The target is a CARD domain-containing protein from Saganbacteria.

Target sequence: MADNDAIIKLQEDIKRFLEVYQVLSPEGKAQFEAQMAGAIKDRDEKTKKLYQALLQAAKDGREIEEAIEEMKKASSS

Starting nanobody, numbered sequentially along the chain: QVQLVESGGGSVQAGGSLRLSCAASGVTFPLIAMGWFRQAPGKQREFVAAILSNSGTGYYADSVKGRFTITRDNAKNTMYLQMDSLKPEDTAVYYCNALSFPGGRLVESYWGQGTQVTVSS

Modelled complex:
């Protein structure tokens, strides 16, 4: 189903985000966050909340499953 | 549509070197990070190296630190992985990966097709 493929893709994208963030130095994390903030500055508030939830999961070292669940709750607005 | 194409794989004896390339095309949103992952037969895909778009600083898995160097040529939208002092355990299909924050999507990653690296003892 197209919806199942979209969910699998979302999970892969979140997994990659978390993996990349975790390997960065503190300075690298700050640079990544700044680039992210610039990329999303003009997005709507629902989308910004999703980015904030994803970033917070990464900062907290959350597992992929926990991060996905938080993102699903945030997308249900 | 973003496309990533790897090249530079091949066979080499232990102690040898290879240089992988990943060329990105169709880029409409900045690629915030690029990197390499690898997958050996029967194993899960694992992180190898990453580079942020503007820093030039490479980040590496512990198993490759000091042997691998990641670089990026922003003018060509191309990333490189210099692999020195290769070991048989480096044998894998190597995939390049990129991340962006496109409009209408939370985050998007892109994958190349993979290039085989084989290191013989």
């Amino acid at each position: 189903m197209a919806d199942n493929d979209a969910i699998i893709k979302l999970q892969e994208d979140i997994k990659r985000f978390l993996e990349v963030y975790q390997v960065l130095s503190p300075e690298g994390k700050a640079q990544f966050e700044a680039q992210m903030a610039g990329a999303i500055k003009d997005r709507d508030e629902k989308t910004k909340k999703l980015y904030q939830a994803l970033l917070q999961a990464a900062k907290d070292g959350r597992e992929i499953e926990e991060a996905i669940e938080e993102m699903k709750k945030a997308s249900s607005s | 549509q973003v496309q990533l194409v790897e090249s530079g794989g091949g066979s080499v004896q232990a102690g040898g070197s290879l240089r992988l390339s990943c060329a990105a095309s169709g880029v409409t949103f900045p690629l915030i990070a690029m990197g390499w992952f690898r997958q050996a037969p029967g194993k899960q895909r694992e992180f190898v190296a990453a580079i942020l778009s503007n820093s030039g600083t490479g980040y590496y898995a512990d198993s490759v630190k000091g042997r691998f160097t990641i670089t990026r040529d922003n003018a060509k939208n191309t990333m490189y992985l210099q692999m020195d002092s290769l070991k048989p355990e480096d044998t894998a299909v190597y995939y390049c990966n990129a991340l962006s924050f496109p409009g209408g999507r939370l985050v998007e990653s892109y994958w190349g097709q993979g290039t085989q690296v084989t290191v013989s003892s």

All structures and outcomes here are computed predictions, and none has been tested in the lab.

## Y59→S/F101→W

The first variant, Y59→S/F101→W, was predicted to impair binding. In the starting nanobody, Y59 of CDR2 lay against the target's V23, L24 and S25, while F101 of CDR3 sat among target residues F17, F32, M36, A39 and Y51. The variant could not be placed reliably on the target. Serine may have given up useful surface, or tryptophan may have crowded a hydrophobic pocket. The starting design remained the current lead.

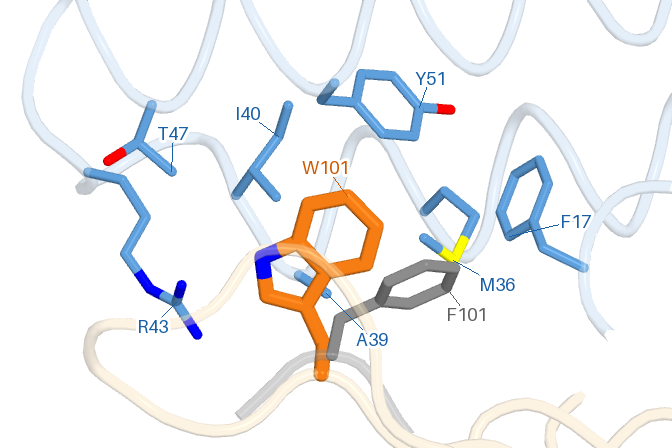
F101→W beside target residues including F17, M36 and Y51, with the old side chain in gray, the new one in orange and the target in blue. Each close-up shows one of several predicted models, with close polar atoms joined by dashes; a bond that most other predictions lack is treated as absent in the text.

## F29→L/E108→L

With F29→L/E108→L, the modelled interface deteriorated. The binder's F29, in CDR1, had only grazed the target's R43, and leucine made no lasting contact. CDR3 position 108 brushed the target's K9 and D13 with either side chain. Farther away, binder S53 lost its hydrogen bond to target Q35, and binder N97 stopped resting on target R16, suggesting an indirect effect. Neither change was kept.

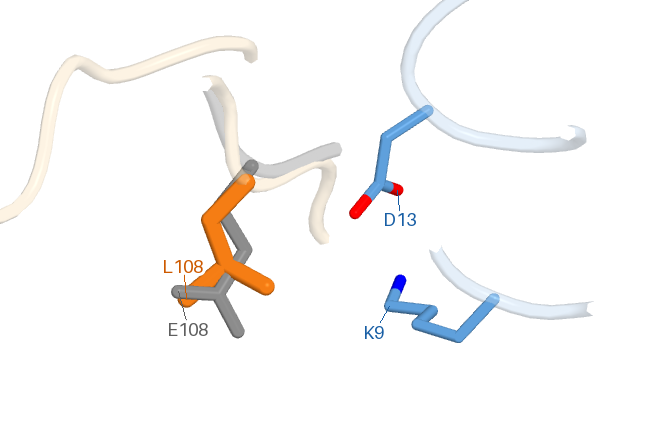
E108→L near the target's K9 and D13.

## M34→L/G56→D

Predicted affinity increased with M34→L/G56→D. Neither position, in CDR1 and CDR2 respectively, touched the target consistently before or after. The binder's Y59 did gain a hydrogen bond to the target's S25, so the loops may have settled differently, but the contacts do not show how. This variant became the current lead.

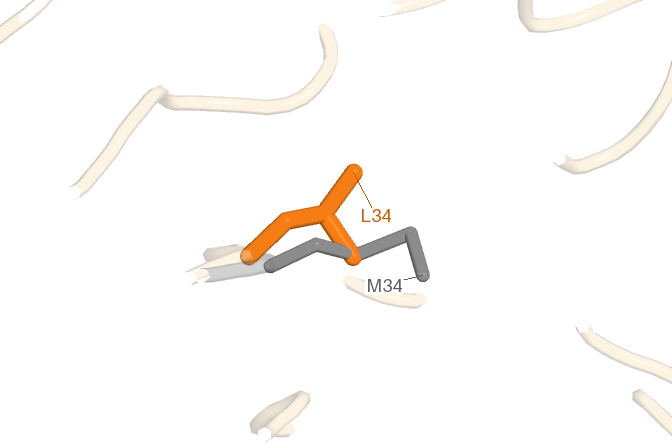
M34→L, with no target residue close enough to be drawn.

## G103→R

G103→R, in CDR3, made the modelled interaction stronger. Glycine had scarcely reached the target's R43. Arginine lay against that residue and formed a salt bridge with its neighbour D42. These gains apparently outweighed both the closeness of the two positive charges and a lost hydrogen bond between binder W111 and target E12. R103 was carried forward.

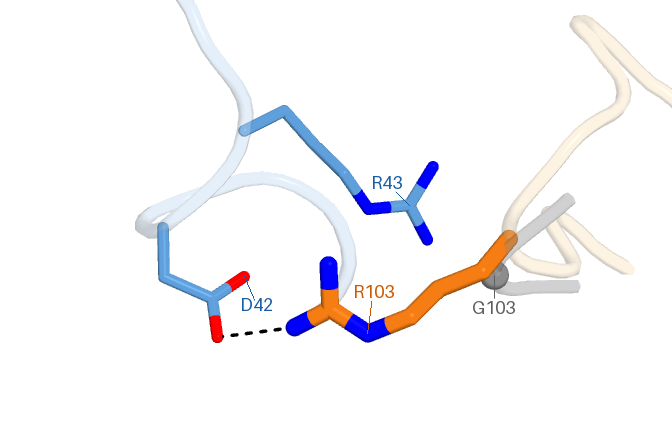
G103→R next to the target's D42 and R43.

## A33→V/G35→D

The CDR1 pair A33→V/G35→D was predicted to be advantageous. Alanine had been only just within reach of the target's V20 and F32, and the larger valine packed against both. At binder position 35, aspartate replaced a glycine with no stable contact and formed a salt bridge with the target's R16.

Elsewhere, binder L106 picked up target I14, while binder F37 let go of target E19. Filling a hydrophobic gap and pairing a charge are both plausible gains, though their shares cannot be separated. Both changes joined the current lead.

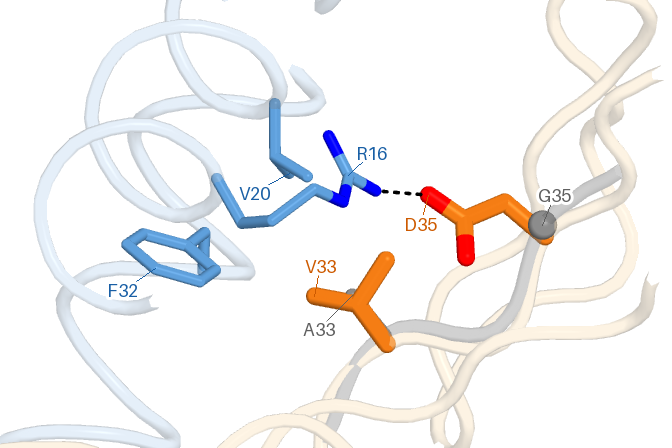
A33→V/G35→D facing the target's R16, V20 and F32.

## N54→Q/L106→F

The modelled interface improved with N54→Q/L106→F. In CDR2, glutamine stayed against the target's Q35, with a backbone hydrogen bond replacing the one asparagine had made. In CDR3, phenylalanine kept leucine's contacts with target L50, Y51, L54 and M71, including the backbone hydrogen bond to Y51, but no longer touched I14.

The binder's F101 also reached target I40, while its R105 lost a backbone hydrogen bond to target Y51. An aromatic ring may fill the hydrophobic patch better, but neither change was tested alone. The pair was carried forward.

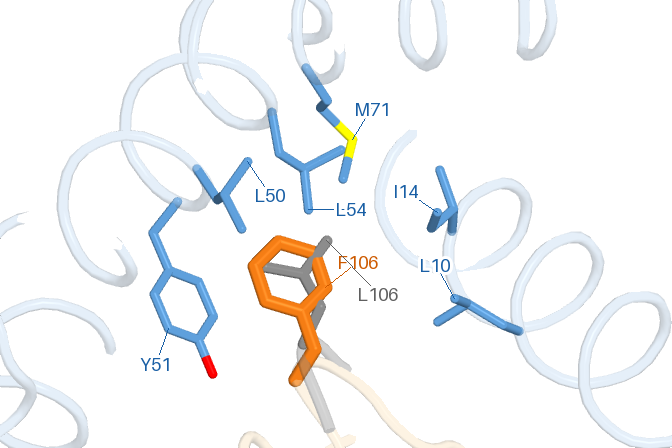
L106→F among target residues including L50, Y51, L54 and M71.

## L52→F/P102→D

L52→F/P102→D was predicted to be severely damaging. The binder's L52, in CDR2, had nestled against target L24, G28, Q31 and F32, whereas P102 in CDR3 only skimmed target R43. No dependable binding mode emerged for the variant. Phenylalanine might be too bulky for leucine's niche, and removing proline might loosen the loop. The current lead stood.

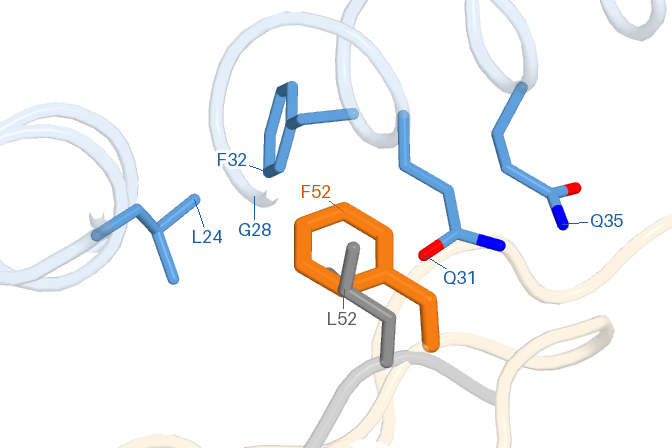
L52→F near the target's L24, G28, Q31, F32 and Q35.

## P102→D

On its own, P102→D weakened the modelled interaction. Aspartate made a backbone hydrogen bond to the target's R43, but no salt bridge. The binder's R103 and R105 gained backbone bonds to R43 too, while its F101 lost one and traded target I40 for A39.

Proline may have been holding the loop in a useful shape, and it stayed. The setback was smaller than with the preceding pair, which suggests that L52→F had added harm of its own.

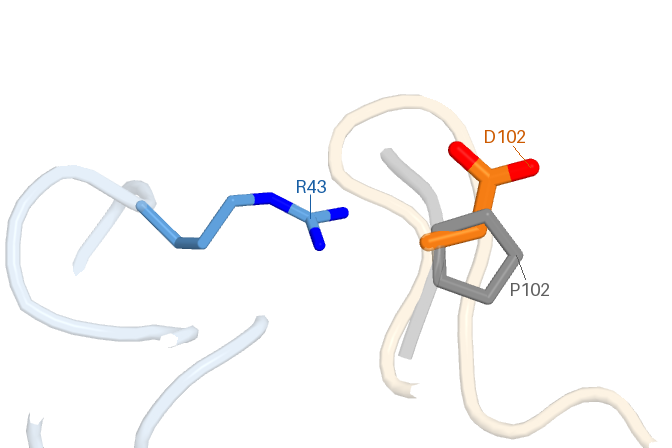
P102→D beside the target's R43.

## R103→N/V107→W

Predicted affinity decreased sharply with R103→N/V107→W, both in CDR3. Asparagine all but gave up arginine's contact with the target's R43. Tryptophan kept valine's contacts with target D13, I14 and F17, and added L10 and Y51.

Other parts of the binder pulled away, however: V33 from target V20, L52 from target L24, and D35 from its salt bridge with target R16. A large side chain can gain local contacts while prying the rest of an interface apart, which may have happened here. Both changes were dropped.

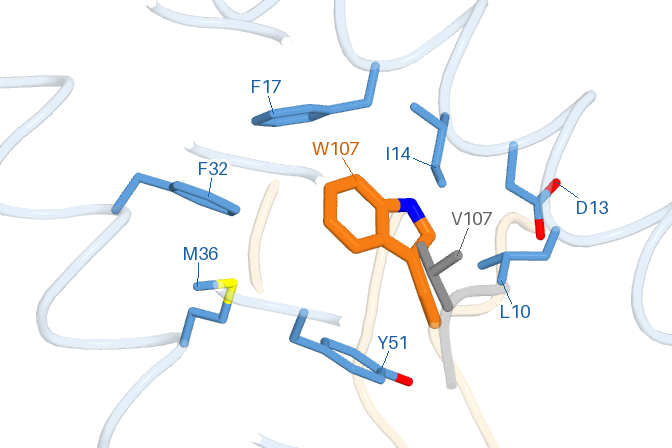
V107→W among target residues including L10, D13, I14, F17 and Y51.

## F101→L

The single change F101→L was predicted to impair binding. Leucine still touched the target's F17, M36 and Y51 and kept the backbone hydrogen bond to R43, but fell short of I40. The binder's V107 also lost target I14. Hydrophobicity alone seems insufficient in this pocket, where phenylalanine's size and flat shape probably fit better. The current lead kept F101.

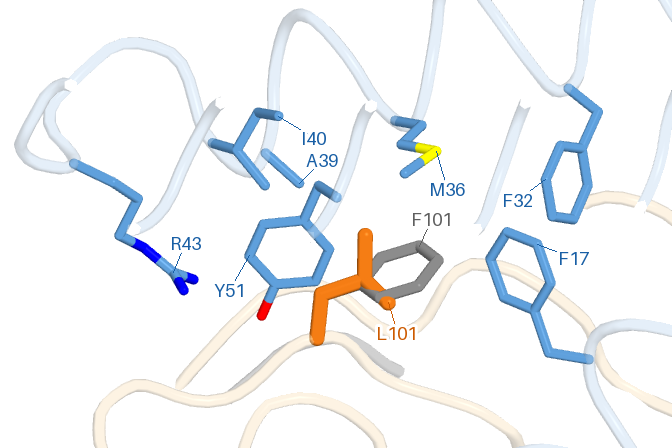
F101→L near target residues including F17, M36, I40 and Y51.

## S53→E/F101→Y

The modelled interface deteriorated markedly under S53→E/F101→Y. In CDR2, glutamate lost serine's hydrogen bond to the target's Q35 and hardly touched it. Tyrosine retained most of phenylalanine's contacts, exchanging target I40 for A39.

The rest of CDR2 shifted: L52 left target L24, Q54 moved its backbone hydrogen bond from target Q35 to Q31, and Y59 lost its bond to target S25. Either the longer, charged glutamate or a hydroxyl in the hydrophobic pocket could be responsible. The variant was set aside.

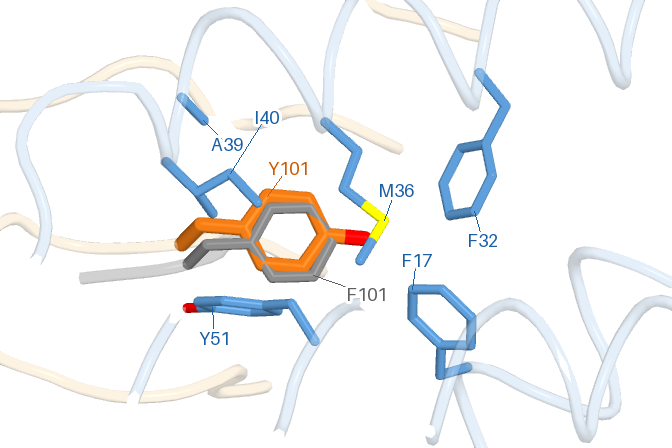
F101→Y surrounded by the target's F17, F32, M36, A39, I40 and Y51.

## F101→V/V107→N

F101→V/V107→N made the modelled interaction much weaker. Valine at 101 touched the target's F17, M36 and A39, but lost I40, Y51 and the backbone hydrogen bond to R43. Asparagine at 107 hydrogen-bonded to the backbone of target D13 but gave up I14. The binder's F106 also lost its backbone bond to target Y51. The new polar contact was apparently a poor exchange for hydrophobic packing, and the current lead was unchanged.

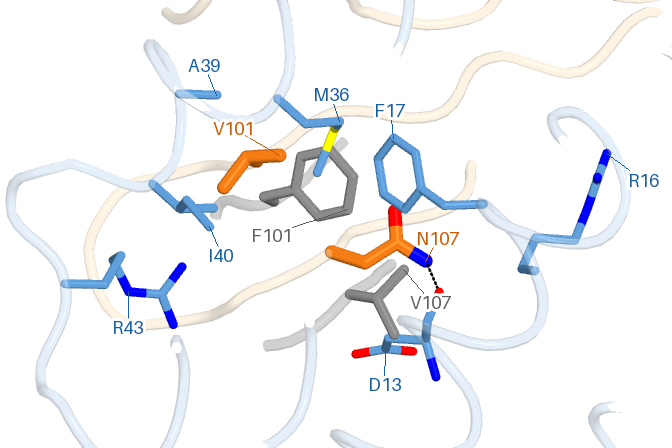
F101→V/V107→N near target residues including D13, F17, M36 and A39.

## L52→S/F101→N

For L52→S/F101→N, predicted affinity decreased steeply, and the model found no convincing way to seat the binder. These changes put smaller polar groups where leucine had covered the target's L24 and F32, and where phenylalanine had met its F17, M36, I40 and Y51. Stripping hydrophobic packing from both CDR2 and CDR3 is a likely explanation. Neither change was retained.

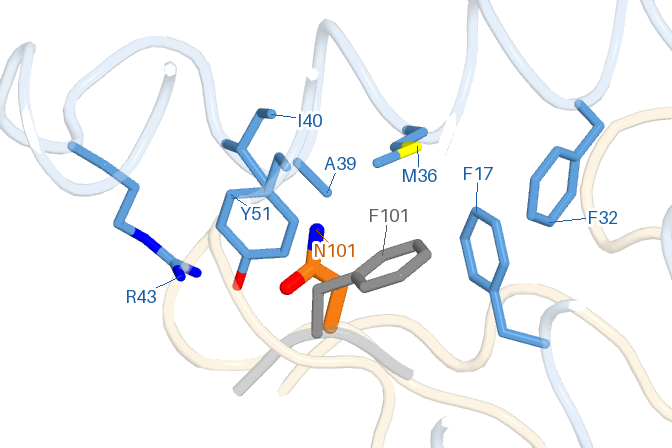
F101→N overlaid on the current lead's pose, near target residues including F17, M36, I40 and Y51.

## S109→K

S109→K, in CDR3, was predicted to impair binding severely. Serine had made backbone hydrogen bonds to the target's K9 and D13, with a further hydrogen bond to D13, and rested against R16. Lysine might seem a natural partner for D13, yet the variant had no trustworthy pose. A long, positive side chain probably fits badly so close to K9 and R16. Serine stayed.

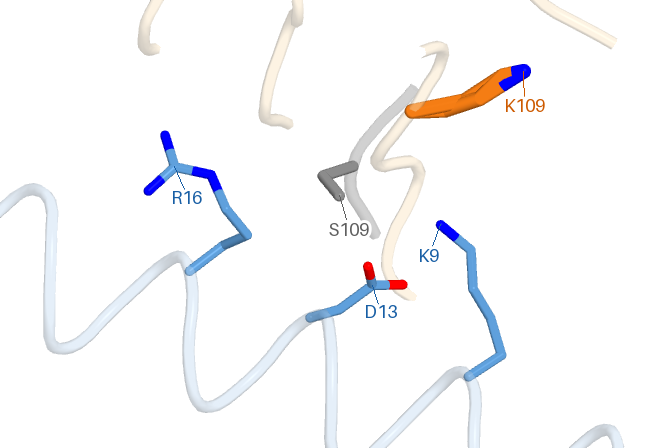
S109→K overlaid on the current lead's pose, beside the target's K9, D13 and R16.

## S53→D/Q54→M

With S53→D/Q54→M in CDR2, the modelled interaction got weaker. Aspartate replaced serine's hydrogen bond to the target's Q35 with a backbone one, while methionine lost glutamine's bond and most of its contact with that residue. The binder's F101 also slid from target I40 to A39. The amide of Q35 may be better served by neutral polar partners, so far as this pair can show. The current lead was retained.

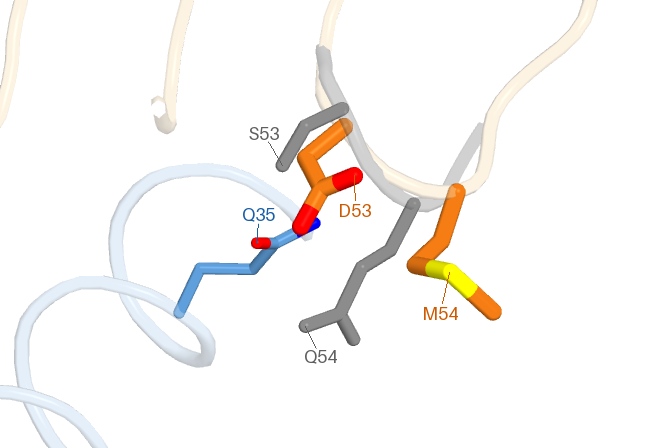
S53→D/Q54→M beside the target's Q35.

## I32→R/F101→I

I32→R/F101→I was predicted to be highly damaging. The binder's I32, in CDR1, had leaned on target F32 and Q35, and arginine touched M36 instead. Isoleucine at 101 lost target F17 and the backbone hydrogen bond to R43. The binder's Q54 and F106 lost their backbone bonds to the target as well. A charge on a largely hydrophobic surface and the missing ring could both have contributed. The variant was discarded.

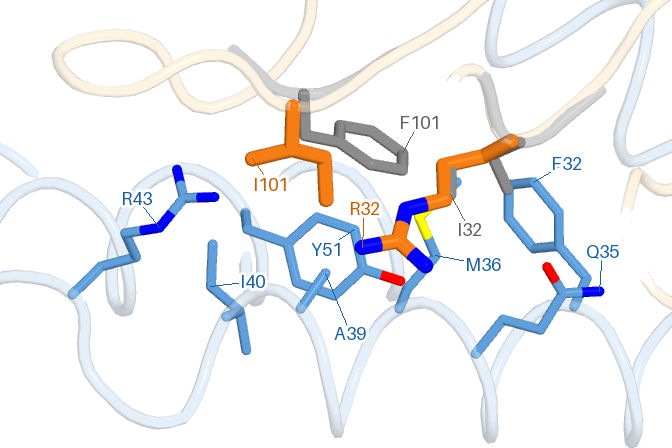
I32→R/F101→I near target residues including F32, Q35, M36 and Y51.

## S109→R

The modelled interface deteriorated greatly with S109→R. As with lysine, no reliable pose emerged in place of serine's close fit against the target's K9, D13 and R16. The two results suggest that this site rejects long, positive side chains, although they cannot distinguish size from charge. The change was not kept.

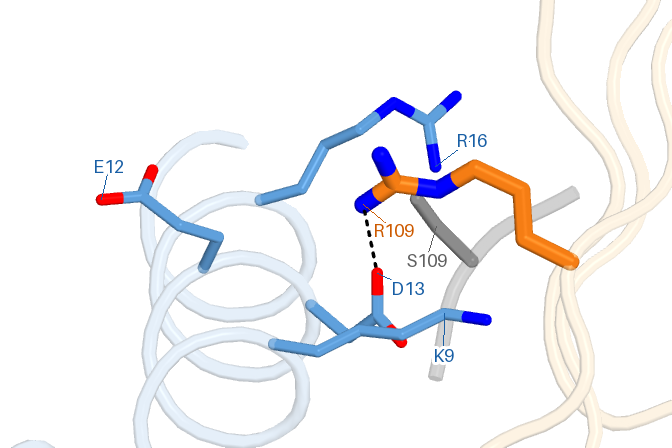
S109→R near the target's K9, E12, D13 and R16.

## What the predictions favor

The best design combined A33→V/M34→L/G35→D/N54→Q/G56→D/G103→R/L106→F. Its interface was confidently modelled, and it was predicted to bind far better than the starting nanobody.

Final sequence: QVQLVESGGGSVQAGGSLRLSCAASGVTFPLIVLDWFRQAPGKQREFVAAILSQSDTGYYADSVKGRFTITRDNAKNTMYLQMDSLKPEDTAVYYCNALSFPRGRFVESYWGQGTQVTVSS

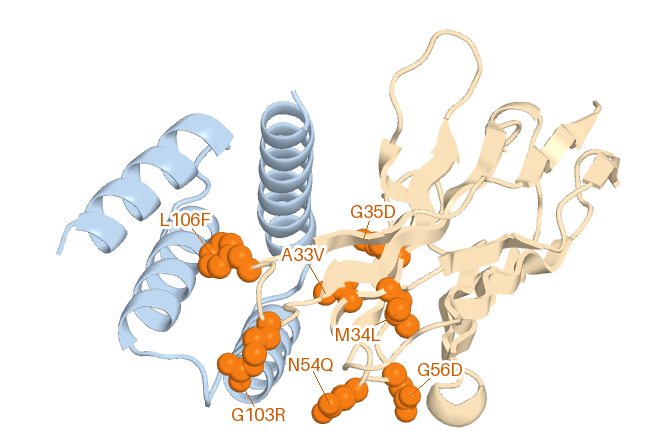
The final complex, with the target in pale blue, the binder in pale orange and side chains that differ from the start as orange spheres.

The predictions favor well-fitted hydrophobic side chains against the target's helices. In CDR3, that means phenylalanine at 101 against target F17, M36, I40 and Y51, a large hydrophobic residue at 106 against L50, Y51, L54 and M71, and a compact one at 107 against I14 and F17. The binder's I32, V33 and L52 cover the region around target F32. Much of this evidence comes from paired changes.

Around that core, the favored binder has aspartate at 35 opposite target R16, neutral polar residues at 53 and 54 for target Q35, tyrosine at 59 by target S25, and serine at 109 for target D13. Proline suits 102 and arginine suits 103, although the latter's salt bridge to target D42 was absent from the final model.

The predictions argue against long, positive side chains at binder position 109, extra bulk at 52 and, more tentatively, bulk at 107 or acidic residues at 53. They also discourage replacing F101, since every variant that did so fared worse.